The target was the RNA-binding protein KhpA from Desulfobacula phenolica.

Target sequence: MAPPLIRRNEFGMKTITKKIVQVLVDEPELVCVTEICGKNISILELQVSKSDVGKVIGKQGRTANALRIILSAVSAKAKKRVVLEIID

Starting antibody Fv, numbered sequentially along each chain: VH: EVQLVESGGGLVQPGGSLRLSCAASGFTFSRYQIHWVRQAPGKGLEWVAYINVVWNRAYYADSVKGRFTISADTSKNTAYLQMNSLRAEDTAVYYCARSLLGAGDGGPGLDYWGQGTLVTVSS VL: DIQMTQSPSSLSASVGDRVTITCRASQSIDYDLAWYQQKPGKAPKLLIYSATILQSGVPSRFSGSRSGTDFTLTISSLQPEDFATYYCQQNYAVPYTFGQGTKVEIK

In silico complex, binder last:
């Protein structure tokens, strides 16, 4: 079954992060992204199943770095600073 | 039959401590986040804290940071709220509630709530 | 923190009336908004999540909508059992703040 469609064309950083990570992991239903809004910066805390942490970090951190680059580009377009933290 | 049952409320002096329990049954504890929400007498709802039980990762309202600690014991299907340095403004009914981890876009709601336990902070 | 401004604070309506309650977020929260009903002495009950999705077991006379940062709960035909206080809550970003509530009284 395909994942549910995004209801509107207005995506937040939390939703984008969750969708990308859900296609990378074996247990997409356990992906949780918590946004903590500060004054000038948002922190996205990513939690996945323990067996999936390696899939999100990747060899030598390459997957995590790619995700951070994508989110940095998206946040610049939205004029909002975003930091991704992967909880392990 | 999803059930959440709070316990541990009571009367406590300012500066005192109290530990609340939220015993859960009827669902897979690790698929949900557990929240605490409080309601002062005659007032509205105030979110207090939540925990991701898999990672024991917790988040708090500013009004309770440094004083309250939320935790979970998955072997007992129970979440806890340790409340230290209690103040009169902490007087409230405390509810535990759950939200589905990984539910679709737009975030899940708090779909099941306990009955609440009253905490009174008074000399 | 994201402020949720709910209006009105209270209202009085007759059985059969269309009732509208609004909630405005101080910033964008996407669709990350829930509506709750609370009757005296009881825990809140989830009505609507993700701004527009009706919780299972909730009567179809309840509906939710979004326009930008303005969110609306509508009761299409008020029933006697709908006497309660209604709350919105954003779950976009921590802390997950509630509106101050709307008390609905039936005459």
């Amino acid at each position: 079954m395909a994942p549910p469609l995004i209801r509107r064309n207005e995506f937040g950083m939390k939703t984008i992060t969750k969708k990308i990570v859900q296609v990378l992991v074996d247990e997409p239903e356990l992906v949780c992204v918590t946004e903590i809004c500060g004054k000038n910066i948002s922190i996205l805390e990513l939690q996945v199943s323990k067996s999936d942490v390696g899939k999100v970090i990747g060899k030598q951190g390459r997957t995590a770095n790619a995700l951070r680059i994508i989110l940095s580009a998206v946040s610049a377009k939205a004029k909002k600073r975003v930091v991704l933290e992967i909880i392990d | 039959e999803v059930q959440l049952v709070e316990s541990g409320g009571g009367l406590v002096q300012p500066g005192g401590s109290l530990r609340l329990s939220c015993a859960a049954s009827g669902f897979t504890f690790s698929r949900y986040q557990i929240h605490w929400v409080r309601q002062a007498p005659g007032k509205g709802l105030e979110w207090v804290a939540y925990i991701n039980v898999v990672w024991n990762r917790a988040y708090y309202a500013d009004s309770v940071k440094g004083r309250f600690t939320i935790s979970a014991d998955t072997s007992k299907n129970t979440a806890y709220l340790q409340m230290n340095s209690l103040r009169a403004e902490d007087t409230a009914v405390y509810y535990c509630a759950r939200s589905l981890l990984g539910a679709g876009d737009g975030g899940p709601g708090l779909d099941y709530w306990g009955q609440g336990t009253l905490v009174t902070v008074s000399s | 923190d994201i402020q949720m401004t709910q209006s009105p604070s209270s209202l009085s309506a007759s059985v059969g009336d269309r009732v509208t309650i609004t909630c405005r977020a101080s910033q964008s929260i996407d669709y990350d908004l829930a509506w709750y009903q609370q009757k005296p002495g009881k825990a809140p009950k989830l009505l609507i999540y993700s701004a527009t999705i009706l919780q299972s077991g909730v009567p179809s006379r309840f509906s939710g909508s979004r326009s930008g940062t303005d969110f609306t709960l509508t009761i299409s035909s008020l029933q006697p059992e709908d006497f309660a206080t209604y709350y919105c809550q954003q779950n976009y970003a921590v802390p997950y703040t509630f509106g101050q509530g709307t008390k609905v009284e039936i005459k």

All structures and effects on binding described here were predicted computationally, not measured.

Trial 1 introduced heavy R57N/G102L, and predicted affinity decreased. Heavy R57 had formed a salt bridge with target E45, whereas the neutral asparagine offered only a hydrogen bond to target Q47. Heavy L102 lay against target E29 and L30, in a region the glycine had only grazed, but this packing may not have offset the lost charge pair. The starting design remained the parent.

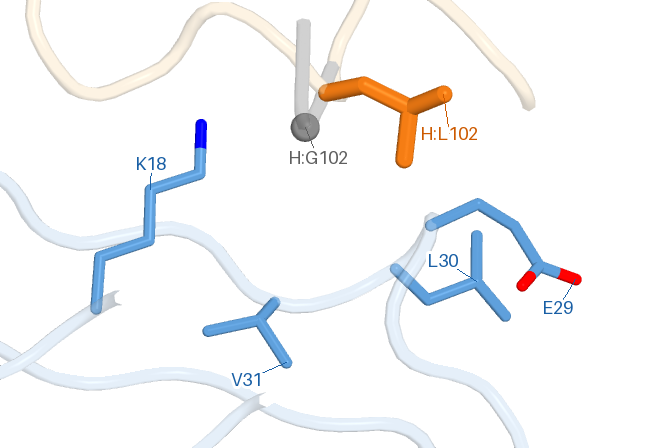
Heavy G102L near target K18, E29, L30 and V31, with the old side chain in gray, the new one in orange and target residues in blue. These views use one predicted model apiece and draw its polar contacts as dashes; some don't hold up in repeat predictions, and the text doesn't count them.

In trial 2, light T52D/A93Y was computed to be favorable. Light T52, in CDR-L2, had made no stable contact, while the aspartate formed salt bridges with target R7 and R8. Light Y93, in CDR-L3, met target E35 and C37 as the alanine had, and neighboring light Y92 gained hydrogen bonds to the backbone of target M13 and K14. Charge pairing, the larger ring or both could have contributed. This variant became the parent.

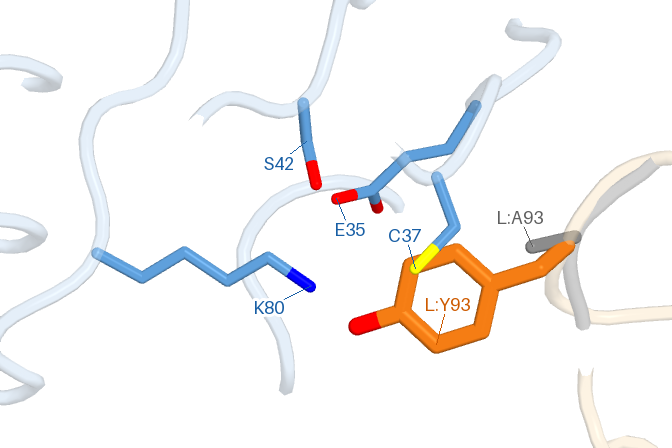
Light A93Y with target E35, C37, S42 and K80.

Heavy W55Y/S99G, in trial 3, left predicted affinity about the same. Heavy W55 had rested against target Q47, K50, V53, I87 and D88 and hydrogen-bonded to the V48 backbone. The tyrosine covered target Q47 and V48 and bonded to the L30 and S49 backbone, apparently trading packing for polar contacts. Neither residue at heavy 99 engaged the target consistently, and the parent was kept.

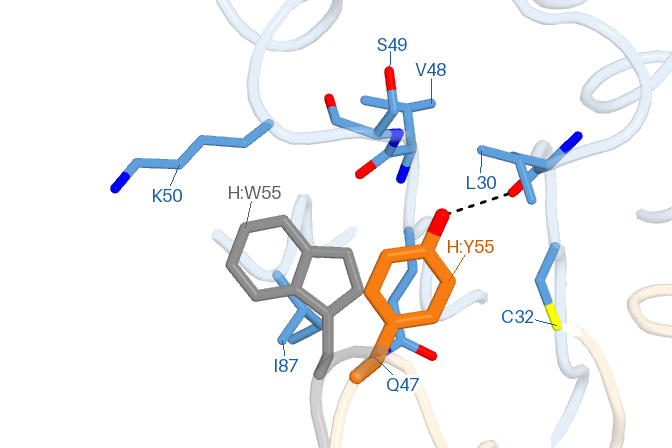
Heavy W55Y with target L30, Q47, V48, S49, K50 and I87.

Trial 4 combined heavy W55F with light D52W and gave lower predicted affinity. The phenylalanine touched target Q47 and V48 but had no side-chain donor for a hydrogen bond. Light W52 gave up the salt bridges to target R7 and R8 for contact with P3 and P4. Either loss of polar bonding could explain the decrease, and neither substitution was retained.

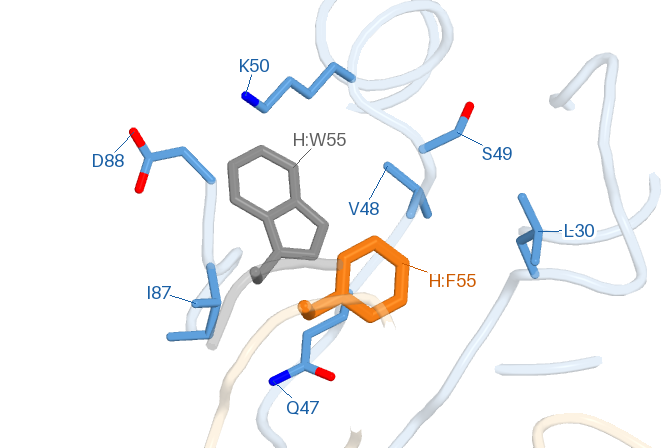
Heavy W55F with target Q47, V48, K50, I87 and D88.

With heavy A103V and light Y93H in trial 5, predicted affinity was far lower. Heavy A103, in CDR-H3, had bonded through its backbone to target K18, while the valine leaned on target E29 instead. Light H93 still met target E35 and C37, but light Y92 lost its bonds to the backbone of target M13 and K14. Both substitutions may have disturbed the positioning of their loops. The parent was unchanged.

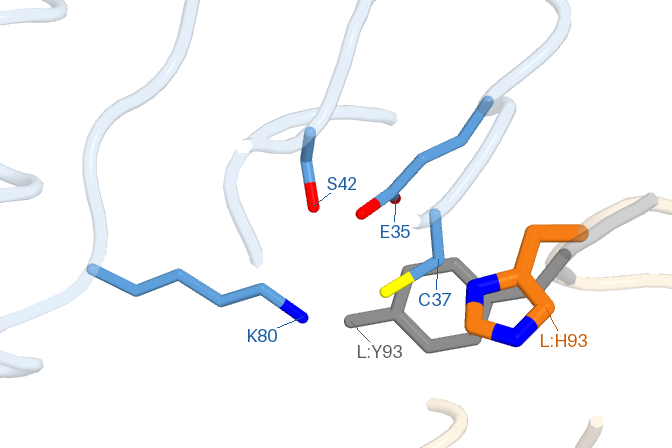
Light Y93H with target E35, C37, S42 and K80.

Trial 6, heavy Y59T with light Y93W, was computed to be strongly unfavorable. In the parent, heavy Y59 lay across target T34, I36 and E45 and hydrogen-bonded to E45 and Q47, while light Y93 covered target E35 and C37. The variant could not be placed reliably on the target, so its contacts offered no explanation. Threonine may have been too short or tryptophan too bulky, and both were discarded.

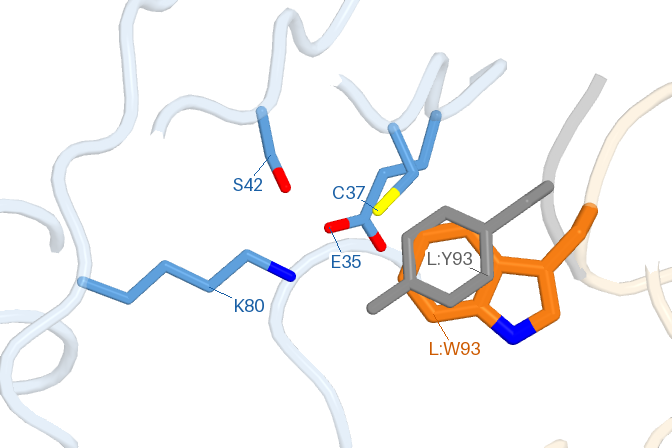
Light Y93W with target E35, C37, S42 and K80.

In trial 7, light Y31Q/V94H sharply decreased predicted affinity. Light Y31 had packed against target R8, but the glutamine found no lasting partner, and the backbone bond from light S50 to that arginine also disappeared. Light H94 preserved the valine's main-chain hydrogen bond with target E35. A looser hold on target R8 was a plausible cause, although a cost from the histidine could not be excluded. The parent stood.

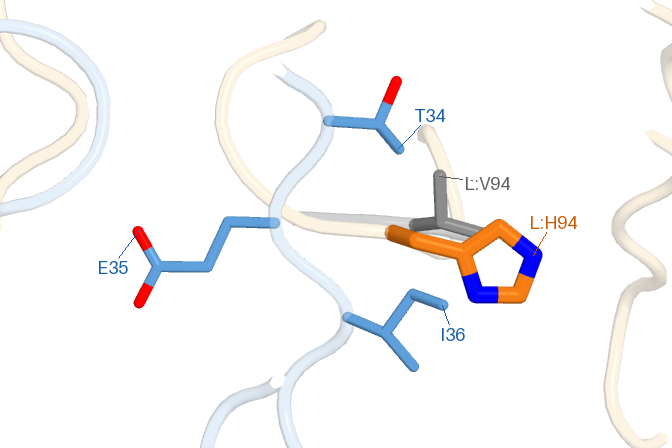
Light V94H with target T34, E35 and I36.

Trial 8 paired heavy W55Y with light D30Y, and predicted affinity increased. Light D30, in CDR-L1, had hydrogen-bonded to target T15 and the G12 backbone, whereas the tyrosine spread over the target loop at E10, F11 and G12. Heavy Y55 kept the bond to the target V48 backbone and contact with Q47 and D88. The neutral result of trial 3 hinted that the new loop packing mattered more, but neither substitution was tested alone. Both were carried forward.

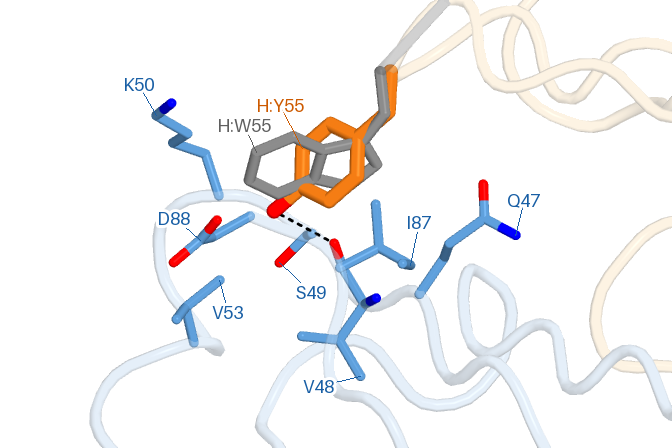
Heavy W55Y with target Q47, V48, K50, V53, I87 and D88.

For heavy N52I/V54Y, in trial 9, predicted affinity was higher. Heavy N52 had hydrogen-bonded to target Q47, and the isoleucine instead settled against target C32. Heavy Y54 reached target L30, where the valine had lacked a regular contact. Elsewhere, heavy R31 gained contact with target L30, heavy D105 with target T15, and the heavy G102 backbone with target K18. Covering the nonpolar leucine and cysteine with CDR-H2 probably helped, and this design became the parent.

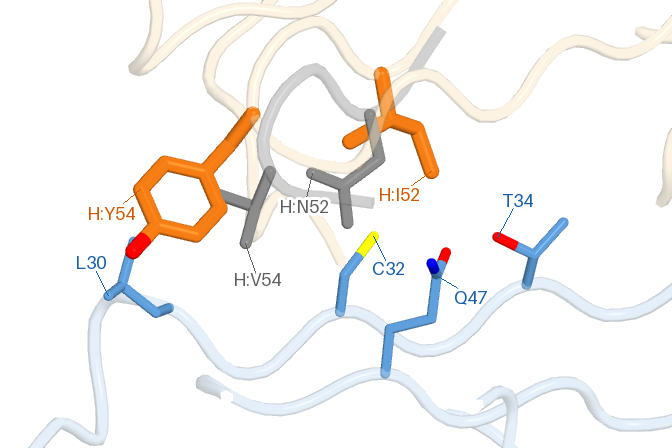
Heavy N52I/V54Y with target L30, C32, T34 and Q47.

Trial 10 introduced heavy R31N and light S50W, with little change in predicted affinity. The asparagine lost both the arginine's salt bridge with target E29 and its contact with L30. Light W50 exchanged a backbone bond to target R8 for packing against P4, which light I53 now also touched. Gains and losses may have canceled, and the parent was retained.

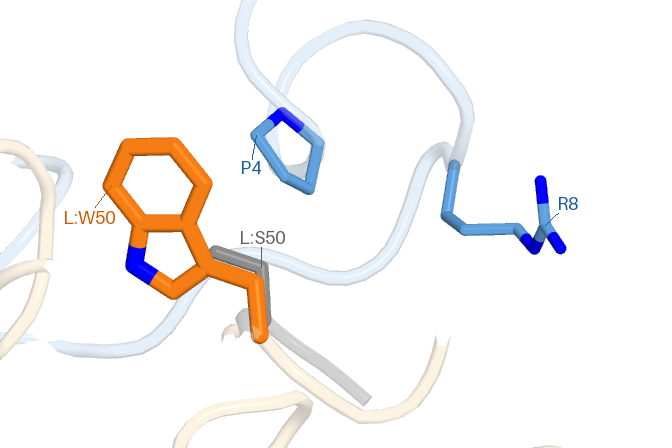
Light S50W with target P4 and R8.

Heavy I52H/R57D, in trial 11, was computed to be highly unfavorable. Heavy H52 stayed against target C32, like the isoleucine. Heavy D57 hydrogen-bonded to target Q47 but placed a negative charge beside E45, where the arginine had formed a salt bridge. Repulsion was a likely contributor, consistent with the smaller decrease seen with neutral asparagine in trial 1, though each trial included another substitution. The pair was not adopted.

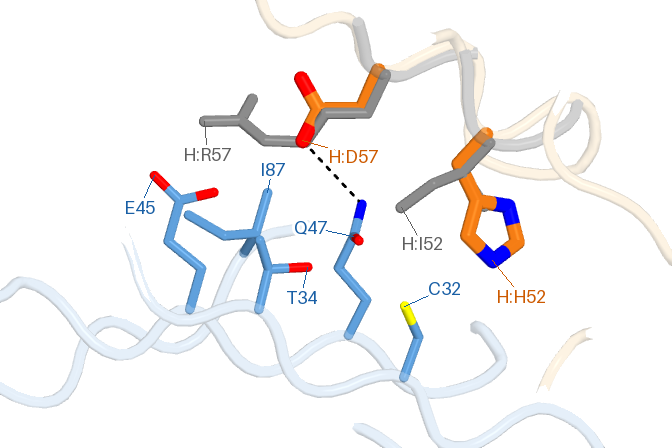
Heavy I52H/R57D with target C32, T34, E45, Q47 and I87.

In trial 12, heavy Y59Q with light Y92F lowered predicted affinity. The glutamine maintained none of the tyrosine's contacts with target T34, I36 and E45. Light F92 kept its own backbone bond to target K14 and still lay against K14 and E35. Lacking a hydroxyl, however, it lost the hydrogen bonds to target E35 and the M13 and K14 backbone. Either missing tyrosine could have been responsible, and the parent stayed in place.

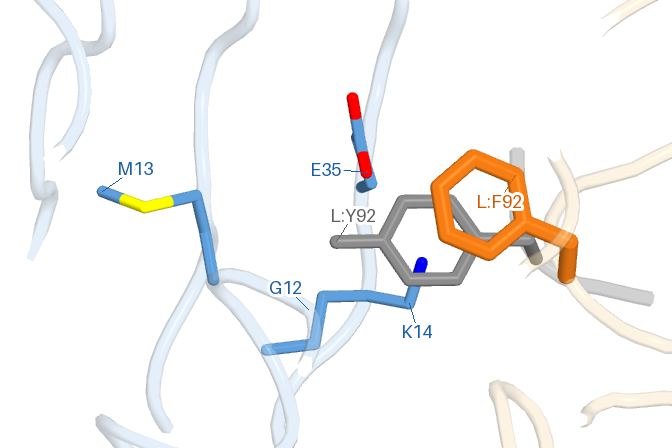
Light Y92F with target G12, M13, K14 and E35.

Trial 13 tested heavy Y54L with light Y92D, and predicted affinity decreased. The leucine preserved contact with target L30. Light D92 gained a salt bridge with target K14, but it sat close to the negative charge of target E35 and lost the tyrosine's packing and side-chain hydrogen bonds. The new charge pair seemed insufficient at a site flanked by both charges. Neither substitution was kept.

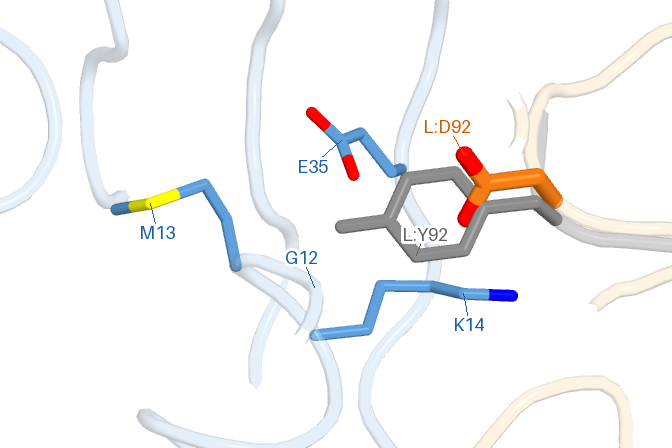
Light Y92D with target G12, M13, K14 and E35.

With heavy Y59H and light D32N in trial 14, predicted affinity was essentially unchanged. The histidine retained the tyrosine's contacts with target T34 and I36 and its hydrogen bond to E45, suggesting that another polar ring could serve there. Light N32 lost the aspartate's salt bridge with target K14, at no evident net cost in this combination. The parent was not replaced.

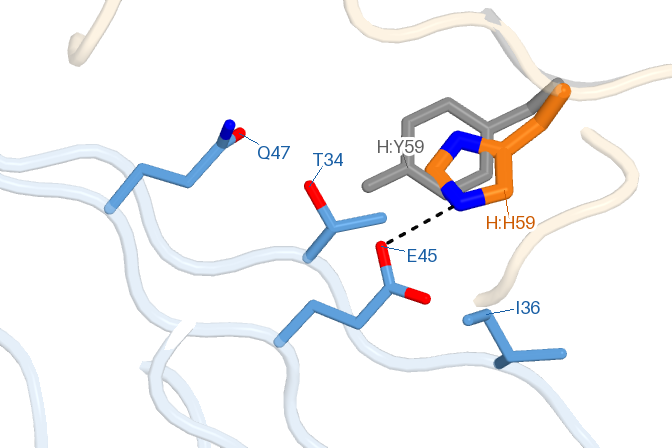
Heavy Y59H with target T34, I36, E45 and Q47.

Trial 15, heavy G102D with light N91E, was computed to be roughly neutral. Heavy D102 replaced the glycine's backbone bond to target K18 with a salt bridge and also touched target E29, whose like charge may have offset the gain. Light E91 made the same backbone bond to target K14 as the asparagine, a contact that did not involve the side chain. The parent was kept.

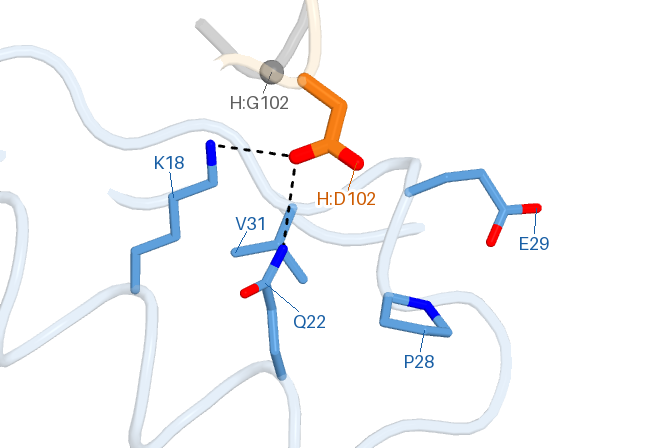
Heavy G102D with target K18, Q22, P28, E29 and V31.

The best design was the parent established in trial 9. It carried heavy N52I/V54Y/W55Y and light D30Y/T52D/A93Y, its interface was modeled with confidence, and its predicted affinity was far higher than that of the starting design.

Final sequence: VH: EVQLVESGGGLVQPGGSLRLSCAASGFTFSRYQIHWVRQAPGKGLEWVAYIIVYYNRAYYADSVKGRFTISADTSKNTAYLQMNSLRAEDTAVYYCARSLLGAGDGGPGLDYWGQGTLVTVSS VL: DIQMTQSPSSLSASVGDRVTITCRASQSIYYDLAWYQQKPGKAPKLLIYSADILQSGVPSRFSGSRSGTDFTLTISSLQPEDFATYYCQQNYYVPYTFGQGTKVEIK

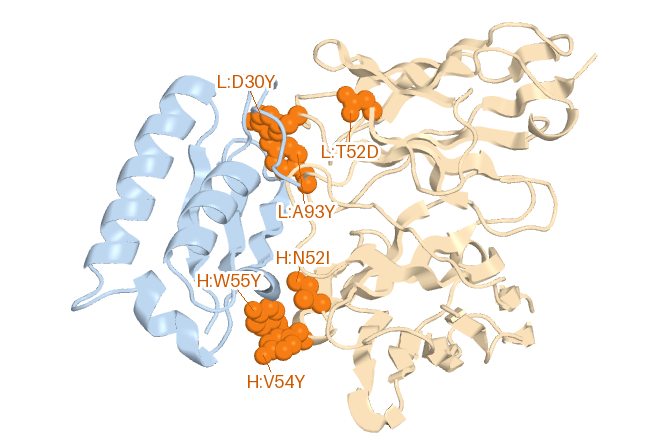
The whole final complex, with the target in pale blue, the binder in pale orange and side chains that differ from the start as orange spheres.

Overall, the predictions favored polar aromatic side chains supported by matched charges, although paired substitutions left each position's role an inference. On the heavy chain, they favored nonpolar packing from I52 and Y54 over target C32 and L30, a hydrogen-bonding ring at 55 near target Q47 and V48, positive R57 opposite target E45, and tyrosine or histidine at 59 across target T34 and I36. On the light chain, they favored Y30 on the target loop from E10 to G12, Y31 and acidic D52 around target R8, Y92 between target K14 and E35, and Y93 against target E35 and C37, with V94 pairing to the target backbone.

The changes to avoid, on these predictions, were acidic residues beside target E45 or E35, phenylalanine where a ring also supplied hydrogen bonds, and loss of the ring at heavy 59 or light 31. Variants with histidine or tryptophan at light 93, histidine at light 94 or valine at heavy 103 were also disfavored, and added salt bridges to target K14 or K18 brought no net predicted gain in the combinations tried.